User: The target is an ANK_REP_REGION domain-containing protein: MNNNKRKKLESGSNNIIARLLLRTPEQLKLYCKLLDNEKKQDLYQKVLKEMRKNQEINQLKKLNKVAAVIEEAIEEERK
The starting minibinder is: MSRLELLGIKLELKLRIAVSKAEEAAEKNPGDKEKAEKAQKYRNLLKDVVGSYTMSDAEKARIYKSVIAKVKALQ

Predicted structure:
């Protein structure tokens, strides 16, 4: 029970990054507007951590575009 | 994560992308010394940022300010 629950949560985190990679910048902006600031910050840090692990430059470039959209959403909320 | 730590990570990731692009340009233009030098300058800046992670906050701030200026000049 506990191990399966833990694996689902970890798999869900990996799935969220994969789902973000499938979205257009416009879709990402709309998704970010649904998140409160704390969740935006958490998502941003997850994307950065994935970027640091990633050795494939094309995947790094894709993740960087996702990170840029999330960062912009964080900055717009601070205004 | 502190604001300074976040800045260092962002610079590292920006520089990894810049190094890849500069190395590709140099590879496509063998003998172009300017492109080869640009790639080397980005590699050196990346090394400075990664090497900063064990340093004091004051030294990190000085390094990141310098790296930001040099990246702007290389663009």
């Amino acid at each position: 029970m506990n191990n399966n629950k833990r694996k689902k949560l970890e798999s869900g985190s990996n799935n969220i990054i994969a789902r973000l990679l499938l979205r257009t910048p416009e879709q990402l902006k709309l998704y970010c507007k649904l998140l409160d600031n704390e969740k935006k910050q958490d998502l941003y840090q997850k994307v950065l951590k994935e970027m640091r692990k990633n050795q494939e430059i094309n995947q790094l470039k894709k993740l960087n575009k996702v990170a840029a959209v999330i960062e912009e959403a964080i900055e717009e909320e601070r205004k | 994560m502190s604001r300074l730590e976040l800045l260092g990570i962002k610079l590292e990731l920006k520089l990894r992308i810049a190094v890849s692009k500069a190395e590709e340009a140099a590879e496509k233009n063998p003998g172009d010394k300017e492109k080869a030098e640009k790639a080397q300058k980005y590699r050196n800046l990346l090394k400075d940022v990664v090497g900063s992670y064990t340093m004091s906050d004051a030294e990190k701030a000085r390094i990141y300010k310098s790296v930001i200026a040099k990246v702007k000049a290389l663009q």

Reply: Every structure and binding effect discussed here is a computational prediction, not a measurement.

User: With the starting design as the template, would you expect Leu6→Lys/Lys10→Arg to help this binder engage the target?

Reply: No, it is expected to hinder engagement greatly. In the template's first helix, Leu6 rests against target Tyr44 and Leu48, while Lys10 forms a salt bridge with target Glu71. Arginine keeps that positive charge in a different shape, and lysine adds a charge beside a hydrophobic patch. The variant cannot be placed reliably, so either substitution could be responsible.

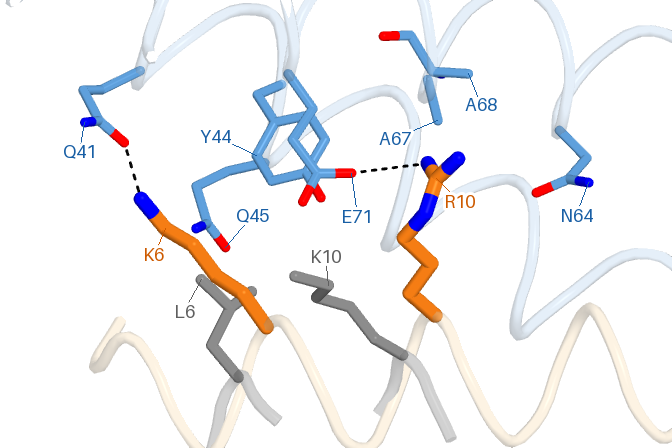
Lys10→Arg and Leu6→Lys, with old side chains gray, new ones orange, and target residues, including Tyr44 and Glu71, blue. Only one of the repeated predictions is pictured each time, with dashes for its possible hydrogen bonds; only those that persist from model to model count as bonds in the text.

User: Will Glu12→Tyr/Arg16→Trp let the binder engage the target more strongly?

Reply: No, much less strongly, according to the prediction. Binder Glu12 pairs with target Arg52, and binder Arg16 hydrogen-bonds to the backbone of target Asn54 while lying against Leu60. Neutral aromatic rings are probably poor stand-ins for these charged groups, and no dependable bound arrangement emerges.

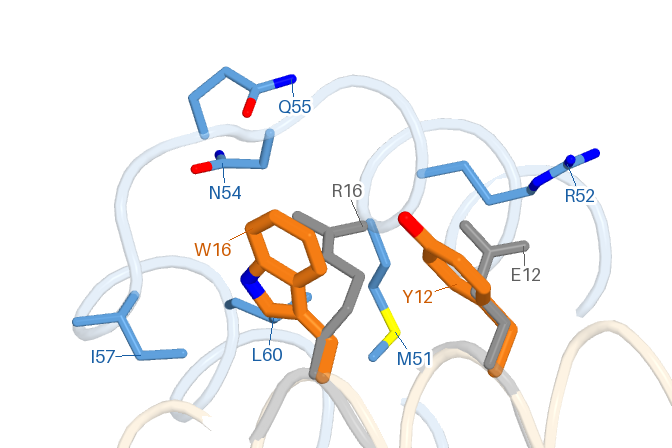
Arg16→Trp and Glu12→Tyr laid onto the template's pose, near target Arg52, Asn54 and Leu60.

User: Does Arg16→Ser/Ile17→Leu hurt binding?

Reply: Yes, predicted binding suffers badly. Serine is probably too short to reach the target backbone as Arg16 does. Leucine also reshapes position 17, where isoleucine fits against target Leu60, Lys61 and Asn64. The variant's own contacts are uncertain.

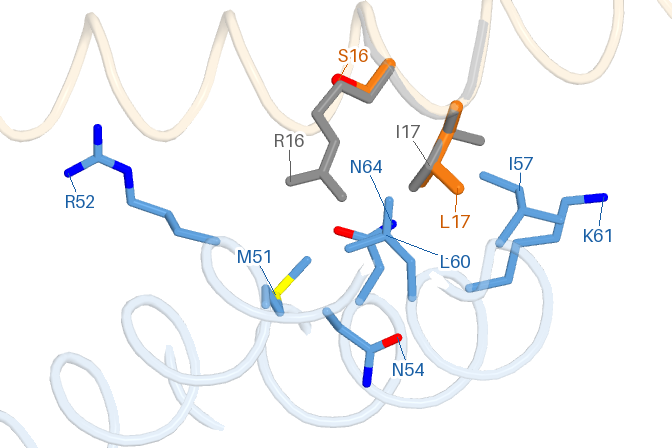
Ile17→Leu and Arg16→Ser laid onto the template's pose, near target Asn54, Leu60, Lys61 and Asn64.

User: Is the Leu13→Ala/Ser20→Ala/Ala69→Lys variant predicted to bind more strongly?

Reply: No, it appears comparable, so the template stays. Binder Leu13 contacts target Met51 and Arg52, whereas Ala13 meets target Leu60. Position 20 still touches target Ile57, and position 69, in the third helix, makes no lasting contact either way. Binder Ile9 gains target Leu48, but Glu12 loses its salt bridge, so gains and losses may cancel.

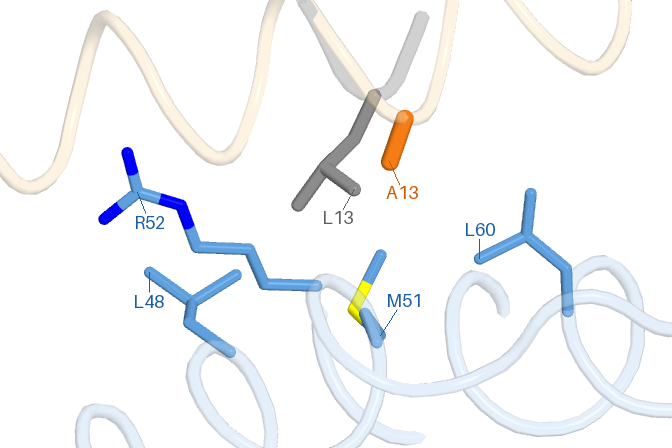
Leu13→Ala among target Leu48, Met51, Arg52 and Leu60.

User: Rate Ile9→Pro/Leu13→Ile/Lys21→Leu as positive, negative, or null for affinity.

Reply: Negative, most likely, going by the prediction. The template's Ile9 and Leu13 both lean on target Arg52, and its Lys21 lies along target Lys61. The variant has no convincing placement. Proline lacks the backbone hydrogen-bond donor that a helix uses, which makes it a plausible cause, though the other substitutions may contribute.

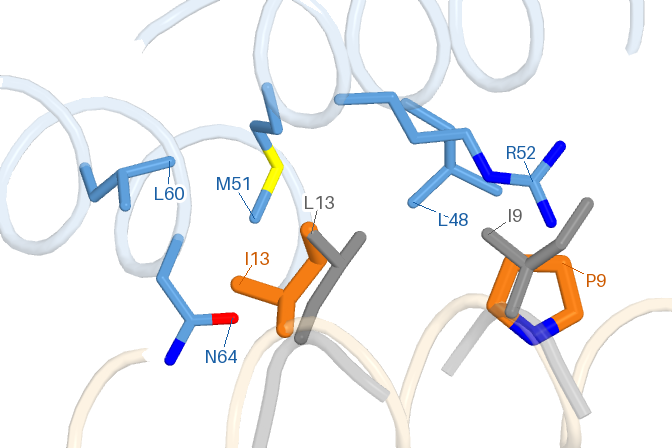
Leu13→Ile and Ile9→Pro beside target Leu48, Met51 and Arg52.

User: Would Leu13→Gly/Ser20→Tyr/Tyr53→Gln leave the binder binding any differently from the template?

Reply: Yes, it is predicted to bind far more strongly, and it becomes the template. Gly13 only grazes target Met51 and Leu60, Tyr20 keeps the contact with target Ile57, and Gln53, in the second helix, gives up a faint touch on target Arg52. Binder Ile9 gains target Leu48. Removing leucine's bulk may let the helix settle better, but the Ala13 variant gains that same contact without benefit, so the contacts don't fully explain the improvement.

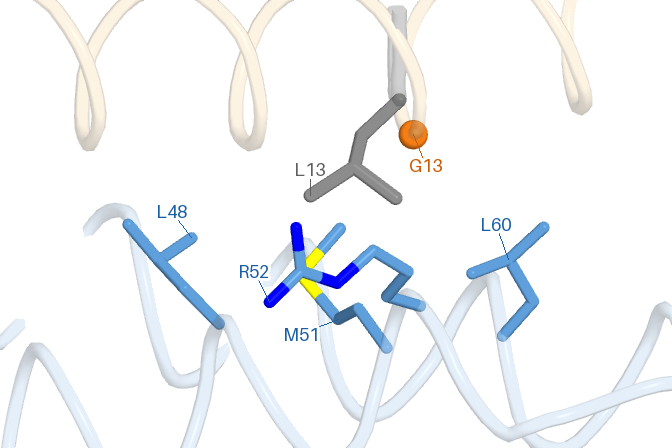
Leu13→Gly with target Leu48, Met51, Arg52 and Leu60.

User: Would you expect Leu6→Ile/Ile9→Val/Lys21→Arg to help engagement?

Reply: No, the prediction is that it hinders engagement severely. Ile6 keeps target Tyr44 and Leu48 but loses Gln45, while the smaller Val9 still meets target Leu48 and Arg52. Where Lys21 only brushes target Lys61, Arg21 brings a positive charge close to it. Repulsion and thinner packing could both contribute.

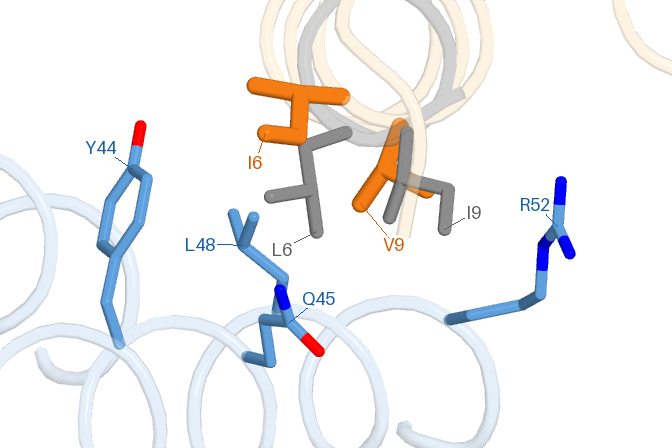
Leu6→Ile and Ile9→Val beside target Tyr44, Gln45, Leu48 and Arg52.

User: Will Leu6→Ile/Lys14→Met/Arg16→Met let the binder engage more strongly?

Reply: No, modelled engagement is far weaker, with no trustworthy pose. The template's Arg16 hydrogen-bonds to the backbone of target Met51 and Asn54, which methionine's side chain cannot do. That seems a likelier cause than losing Lys14's marginal contact with target Asn64, although Ile6 may also disturb packing.

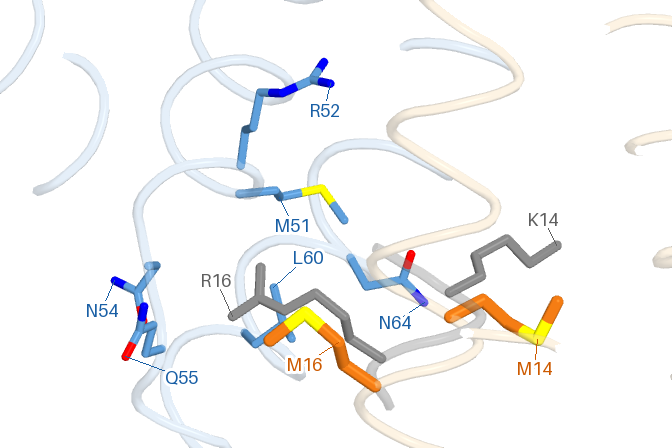
Arg16→Met and Lys14→Met near target Met51, Asn54, Leu60 and Asn64.

User: Does Leu6→Met/Tyr20→Ser/Lys21→Asp hurt binding?

Reply: No, it helps predicted binding, and this variant becomes the template. Asp21 turns a glancing contact with target Lys61 into a salt bridge, and binder Glu5 gains one with target Arg52. Met6 covers target Tyr44, Gln45 and Leu48 as leucine does, and Ser20 still meets target Ile57. Better charge matching is a reasonable explanation, though no substitution is tested alone.

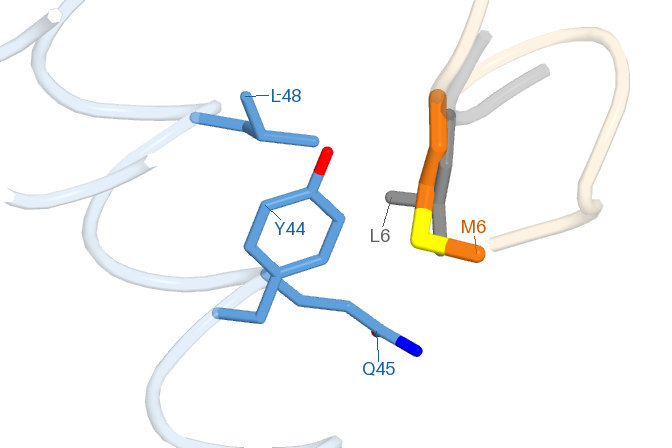
Leu6→Met beside target Tyr44, Gln45 and Leu48.

User: Is the Ile9→Tyr/Lys14→Gln variant predicted to bind more strongly?

Reply: Yes, it appears to, and it is the new template. Tyr9 keeps isoleucine's contacts with target Leu48 and Arg52, adds Lys49, and hydrogen-bonds to Arg52. A ring bearing a hydroxyl seems suited to this partly greasy, partly charged surface. Target Arg52 also switches its salt bridge from binder Glu5 to Glu12 and gains a hydrogen bond with binder Gln53. Gln14, like lysine, hardly reaches target Asn64, and its share in the gain is unknown.

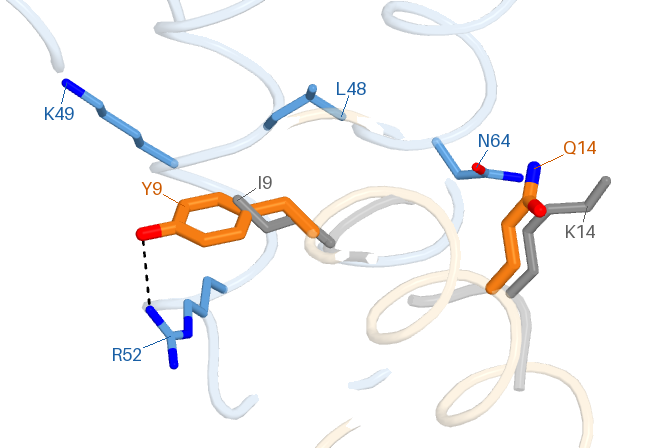
Ile9→Tyr and Lys14→Gln with target Leu48, Lys49, Arg52 and Asn64.

User: How would you rate Met6→Ile/Arg16→Leu/Ile17→Phe for affinity: positive, negative, or null?

Reply: Strongly negative, as computed. Leucine cannot supply Arg16's hydrogen bonds, phenylalanine may crowd Ile17's site by target Leu60, Lys61 and Asn64, and isoleucine has less reach than Met6. Without a reliable structure for the complex, these remain inferences.

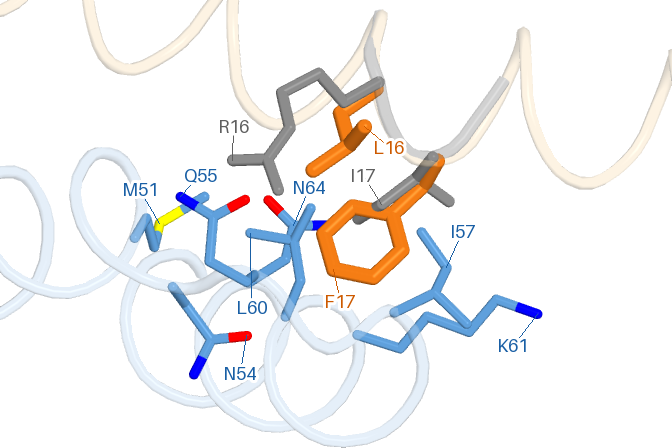
Ile17→Phe and Arg16→Leu laid onto the template's pose, near target Met51, Asn54, Leu60 and Lys61.

User: Would Met1→Asn/Tyr9→Asp/Arg16→Trp bind any differently from the template?

Reply: Yes, far more weakly in the prediction, which finds no settled pose. Met1, at the binder's tip, normally rests on target Gln45 and Lys49. Besides shortening it, the variant swaps Tyr9's ring for a small charged group and replaces Arg16, so several anchors probably go at once.

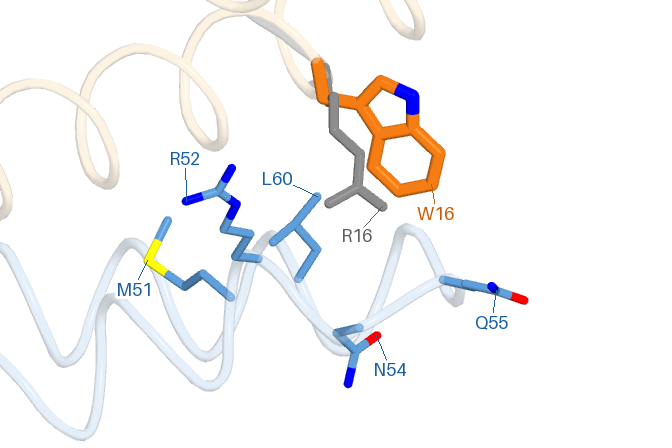
Arg16→Trp near target Met51, Asn54 and Leu60.

User: Would you expect Met6→Lys/Gly8→Ala to help the binder engage?

Reply: No, predicted engagement seems unaffected, and the template stays. Lys6 retains target Tyr44 and Leu48, trading the Gln45 contact for a hydrogen bond to target Gln41. Its long hydrocarbon stem apparently stands in for methionine. Binder position 8 has no persistent contact either way. This tolerance casts suspicion on Arg10 in the earlier Leu6→Lys/Lys10→Arg variant, although the templates differ.

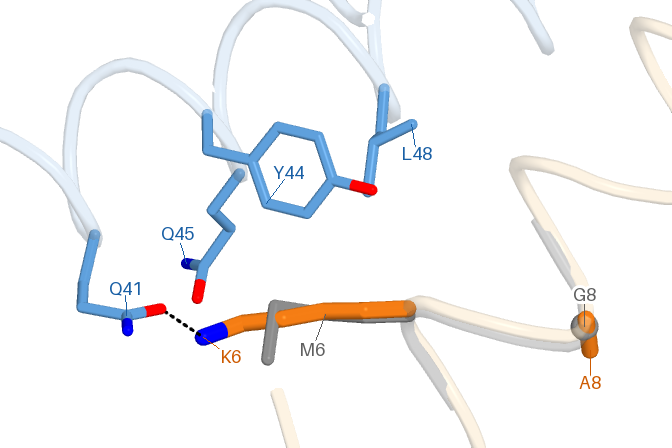
Met6→Lys and Gly8→Ala with target Gln41, Tyr44, Gln45 and Leu48.

User: Will Tyr9→Gln/Arg16→His/Gln53→Tyr strengthen engagement?

Reply: No, it is predicted to weaken it greatly. Gln9 still lies against target Arg52 but loses the hydrogen bond, along with target Leu48 and Lys49. His16 merely skims target Ile57 and Leu60, without arginine's bonds to the backbone, and Tyr53 no longer holds target Arg52. These losses probably add up.

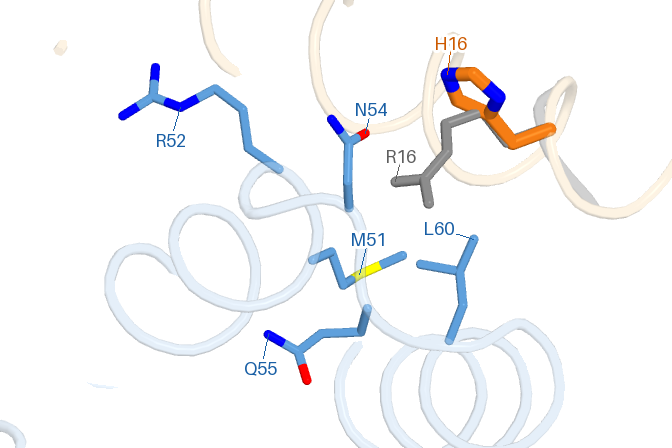
Arg16→His beside target Met51, Asn54 and Leu60.

User: Does Met6→Trp/Arg16→Leu/Ser20→Trp hurt binding?

Reply: Yes, computed binding falls sharply, and the binder's placement is uncertain. Leu16 lacks arginine's hydrogen-bonding tip. The bulky tryptophans may also fit poorly where Met6 meets target Tyr44 and Leu48 and where Ser20 meets target Ile57, though position 20 does accept tyrosine in an earlier template.

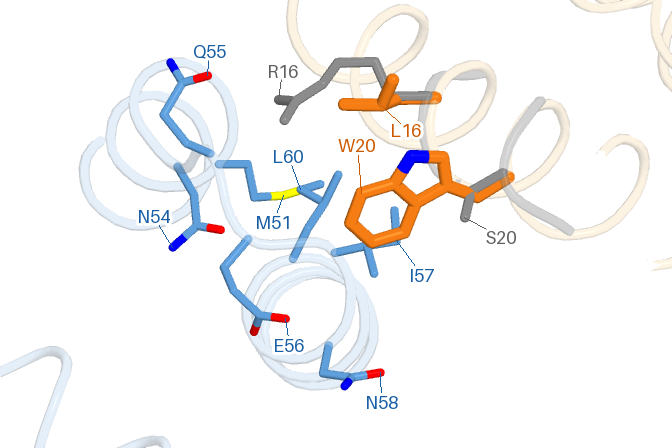
Arg16→Leu and Ser20→Trp laid onto the template's pose, near target Asn54, Ile57 and Leu60.

User: Is Met1→Ser/Gly13→Met/Gln14→Ser predicted to bind more strongly?

Reply: No, it appears to bind much more weakly, with no well-defined complex. Ser1 probably forfeits Met1's packing, while Gln14 has little contact to lose. Met13 puts a long side chain where glycine sits near target Met51 and Leu60. The starting design accommodates leucine there, so any crowding would be specific to methionine or to this template's fit.

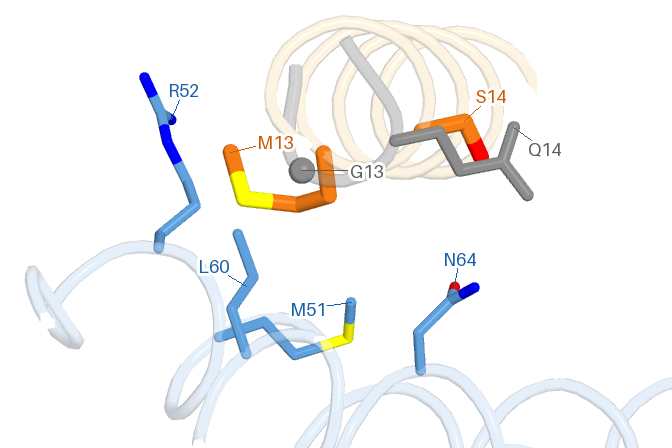
Gly13→Met and Gln14→Ser with target Met51, Arg52, Leu60 and Asn64.

User: Rate Tyr9→Gln/Ile17→Leu/Ser20→Ala as positive, negative, or null for affinity.

Reply: Most likely negative, by a large predicted margin. No reliable pose shows why. Ala20 keeps its contact with target Ile57 in an earlier, comparable variant, so the likelier causes are losing Tyr9's ring and changing the branching of Ile17 against target Leu60, Lys61 and Asn64.

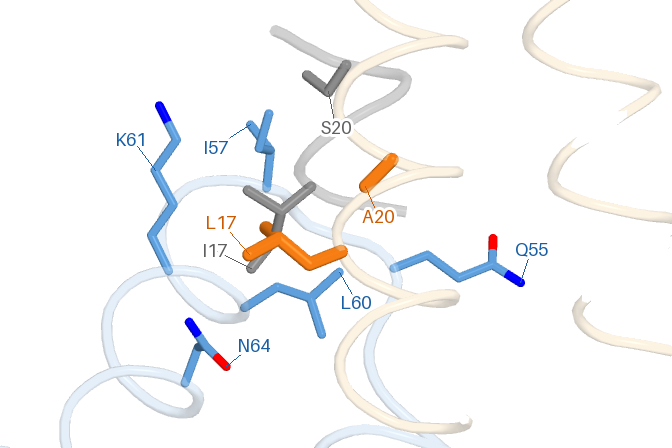
Ile17→Leu and Ser20→Ala near target Ile57, Leu60, Lys61 and Asn64.

User: Would Tyr9→Ser/Asp21→Leu/Gln53→Leu change binding relative to the template?

Reply: Yes, modelled binding is much weaker. Ser9 still touches target Leu48 and hydrogen-bonds to Arg52, but loses tyrosine's broader packing. Leu21 meets target Lys61 without a salt bridge, and Leu53 only brushes target Arg52 where glutamine hydrogen-bonds. Elsewhere, binder Met1 loses target Lys49, and binder Arg3 approaches the like-charged target Arg78. Both packing and charge matching seem to suffer.

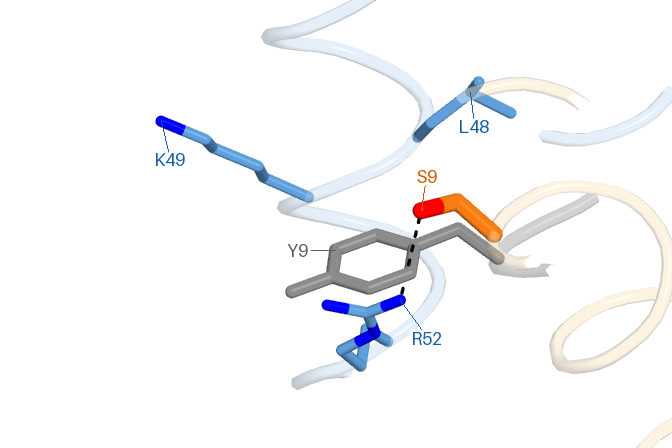
Tyr9→Ser beside target Leu48, Lys49 and Arg52.

User: Would you expect Arg16→Glu/Ile17→Phe/Asp21→His to help engagement?

Reply: No, it is expected to hinder engagement severely. Glutamate cannot donate Arg16's hydrogen bonds and may be repelled by the target's backbone oxygens. Histidine lacks the negative charge that pairs Asp21 with target Lys61, and Phe17 adds bulk between those binder positions. The modelled placement is too uncertain to separate these effects.

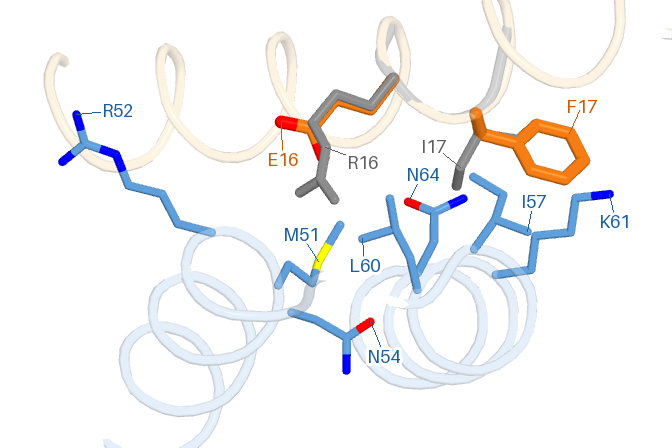
Arg16→Glu and Ile17→Phe laid onto the template's pose, near target Met51, Asn54, Leu60 and Lys61.

User: Which design ranks best overall?

Reply: The current template, which differs from the start by Leu6→Met/Ile9→Tyr/Leu13→Gly/Lys14→Gln/Lys21→Asp/Tyr53→Gln. It is predicted to bind far better than the starting design, and its interface is modelled with confidence.

Its sequence is: MSRLEMLGYKLEGQLRIAVSDAEEAAEKNPGDKEKAEKAQKYRNLLKDVVGSQTMSDAEKARIYKSVIAKVKALQ

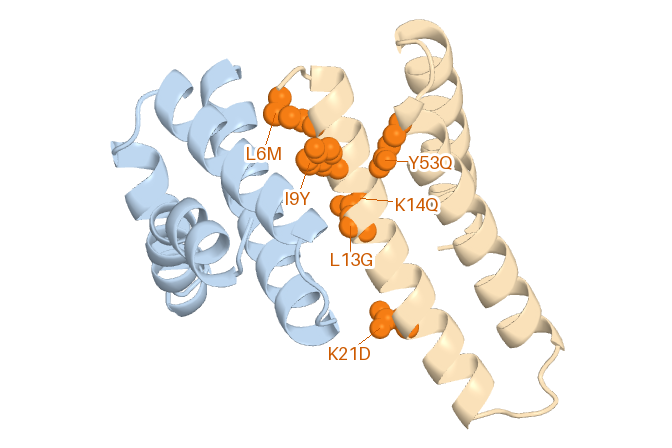
The whole final complex, with the target pale blue, the binder pale orange, and side chains that differ from the start as orange spheres.

User: What does this target want from a binder?

Reply: The predictions favor an interface carried by the binder's first helix, with arginine at position 16 to hydrogen-bond to the backbone of target Met51 and Asn54. Every variant replacing it fares far worse, though always with other substitutions present.

For packing, they favor a long side chain such as methionine at 6 against target Tyr44 and Leu48, with lysine tolerated, and tyrosine at 9 across target Leu48, Lys49 and Arg52. Isoleucine suits 17, beside target Leu60, and binder Met1 adds contact at the edge. The best designs have glycine at 13, while 20 can meet target Ile57 with serine, alanine or tyrosine.

They also favor matched charges: binder Lys10 with target Glu71, binder Asp21 with target Lys61, and binder Glu12 with target Arg52, supported by a hydrogen bond from binder Gln53.

With the caution that substitutions come in groups, the predictions argue against proline in the binding helix, shrinking position 9, leucine or phenylalanine at 17, arginine facing target Lys61 and, most consistently, giving up binder Arg16.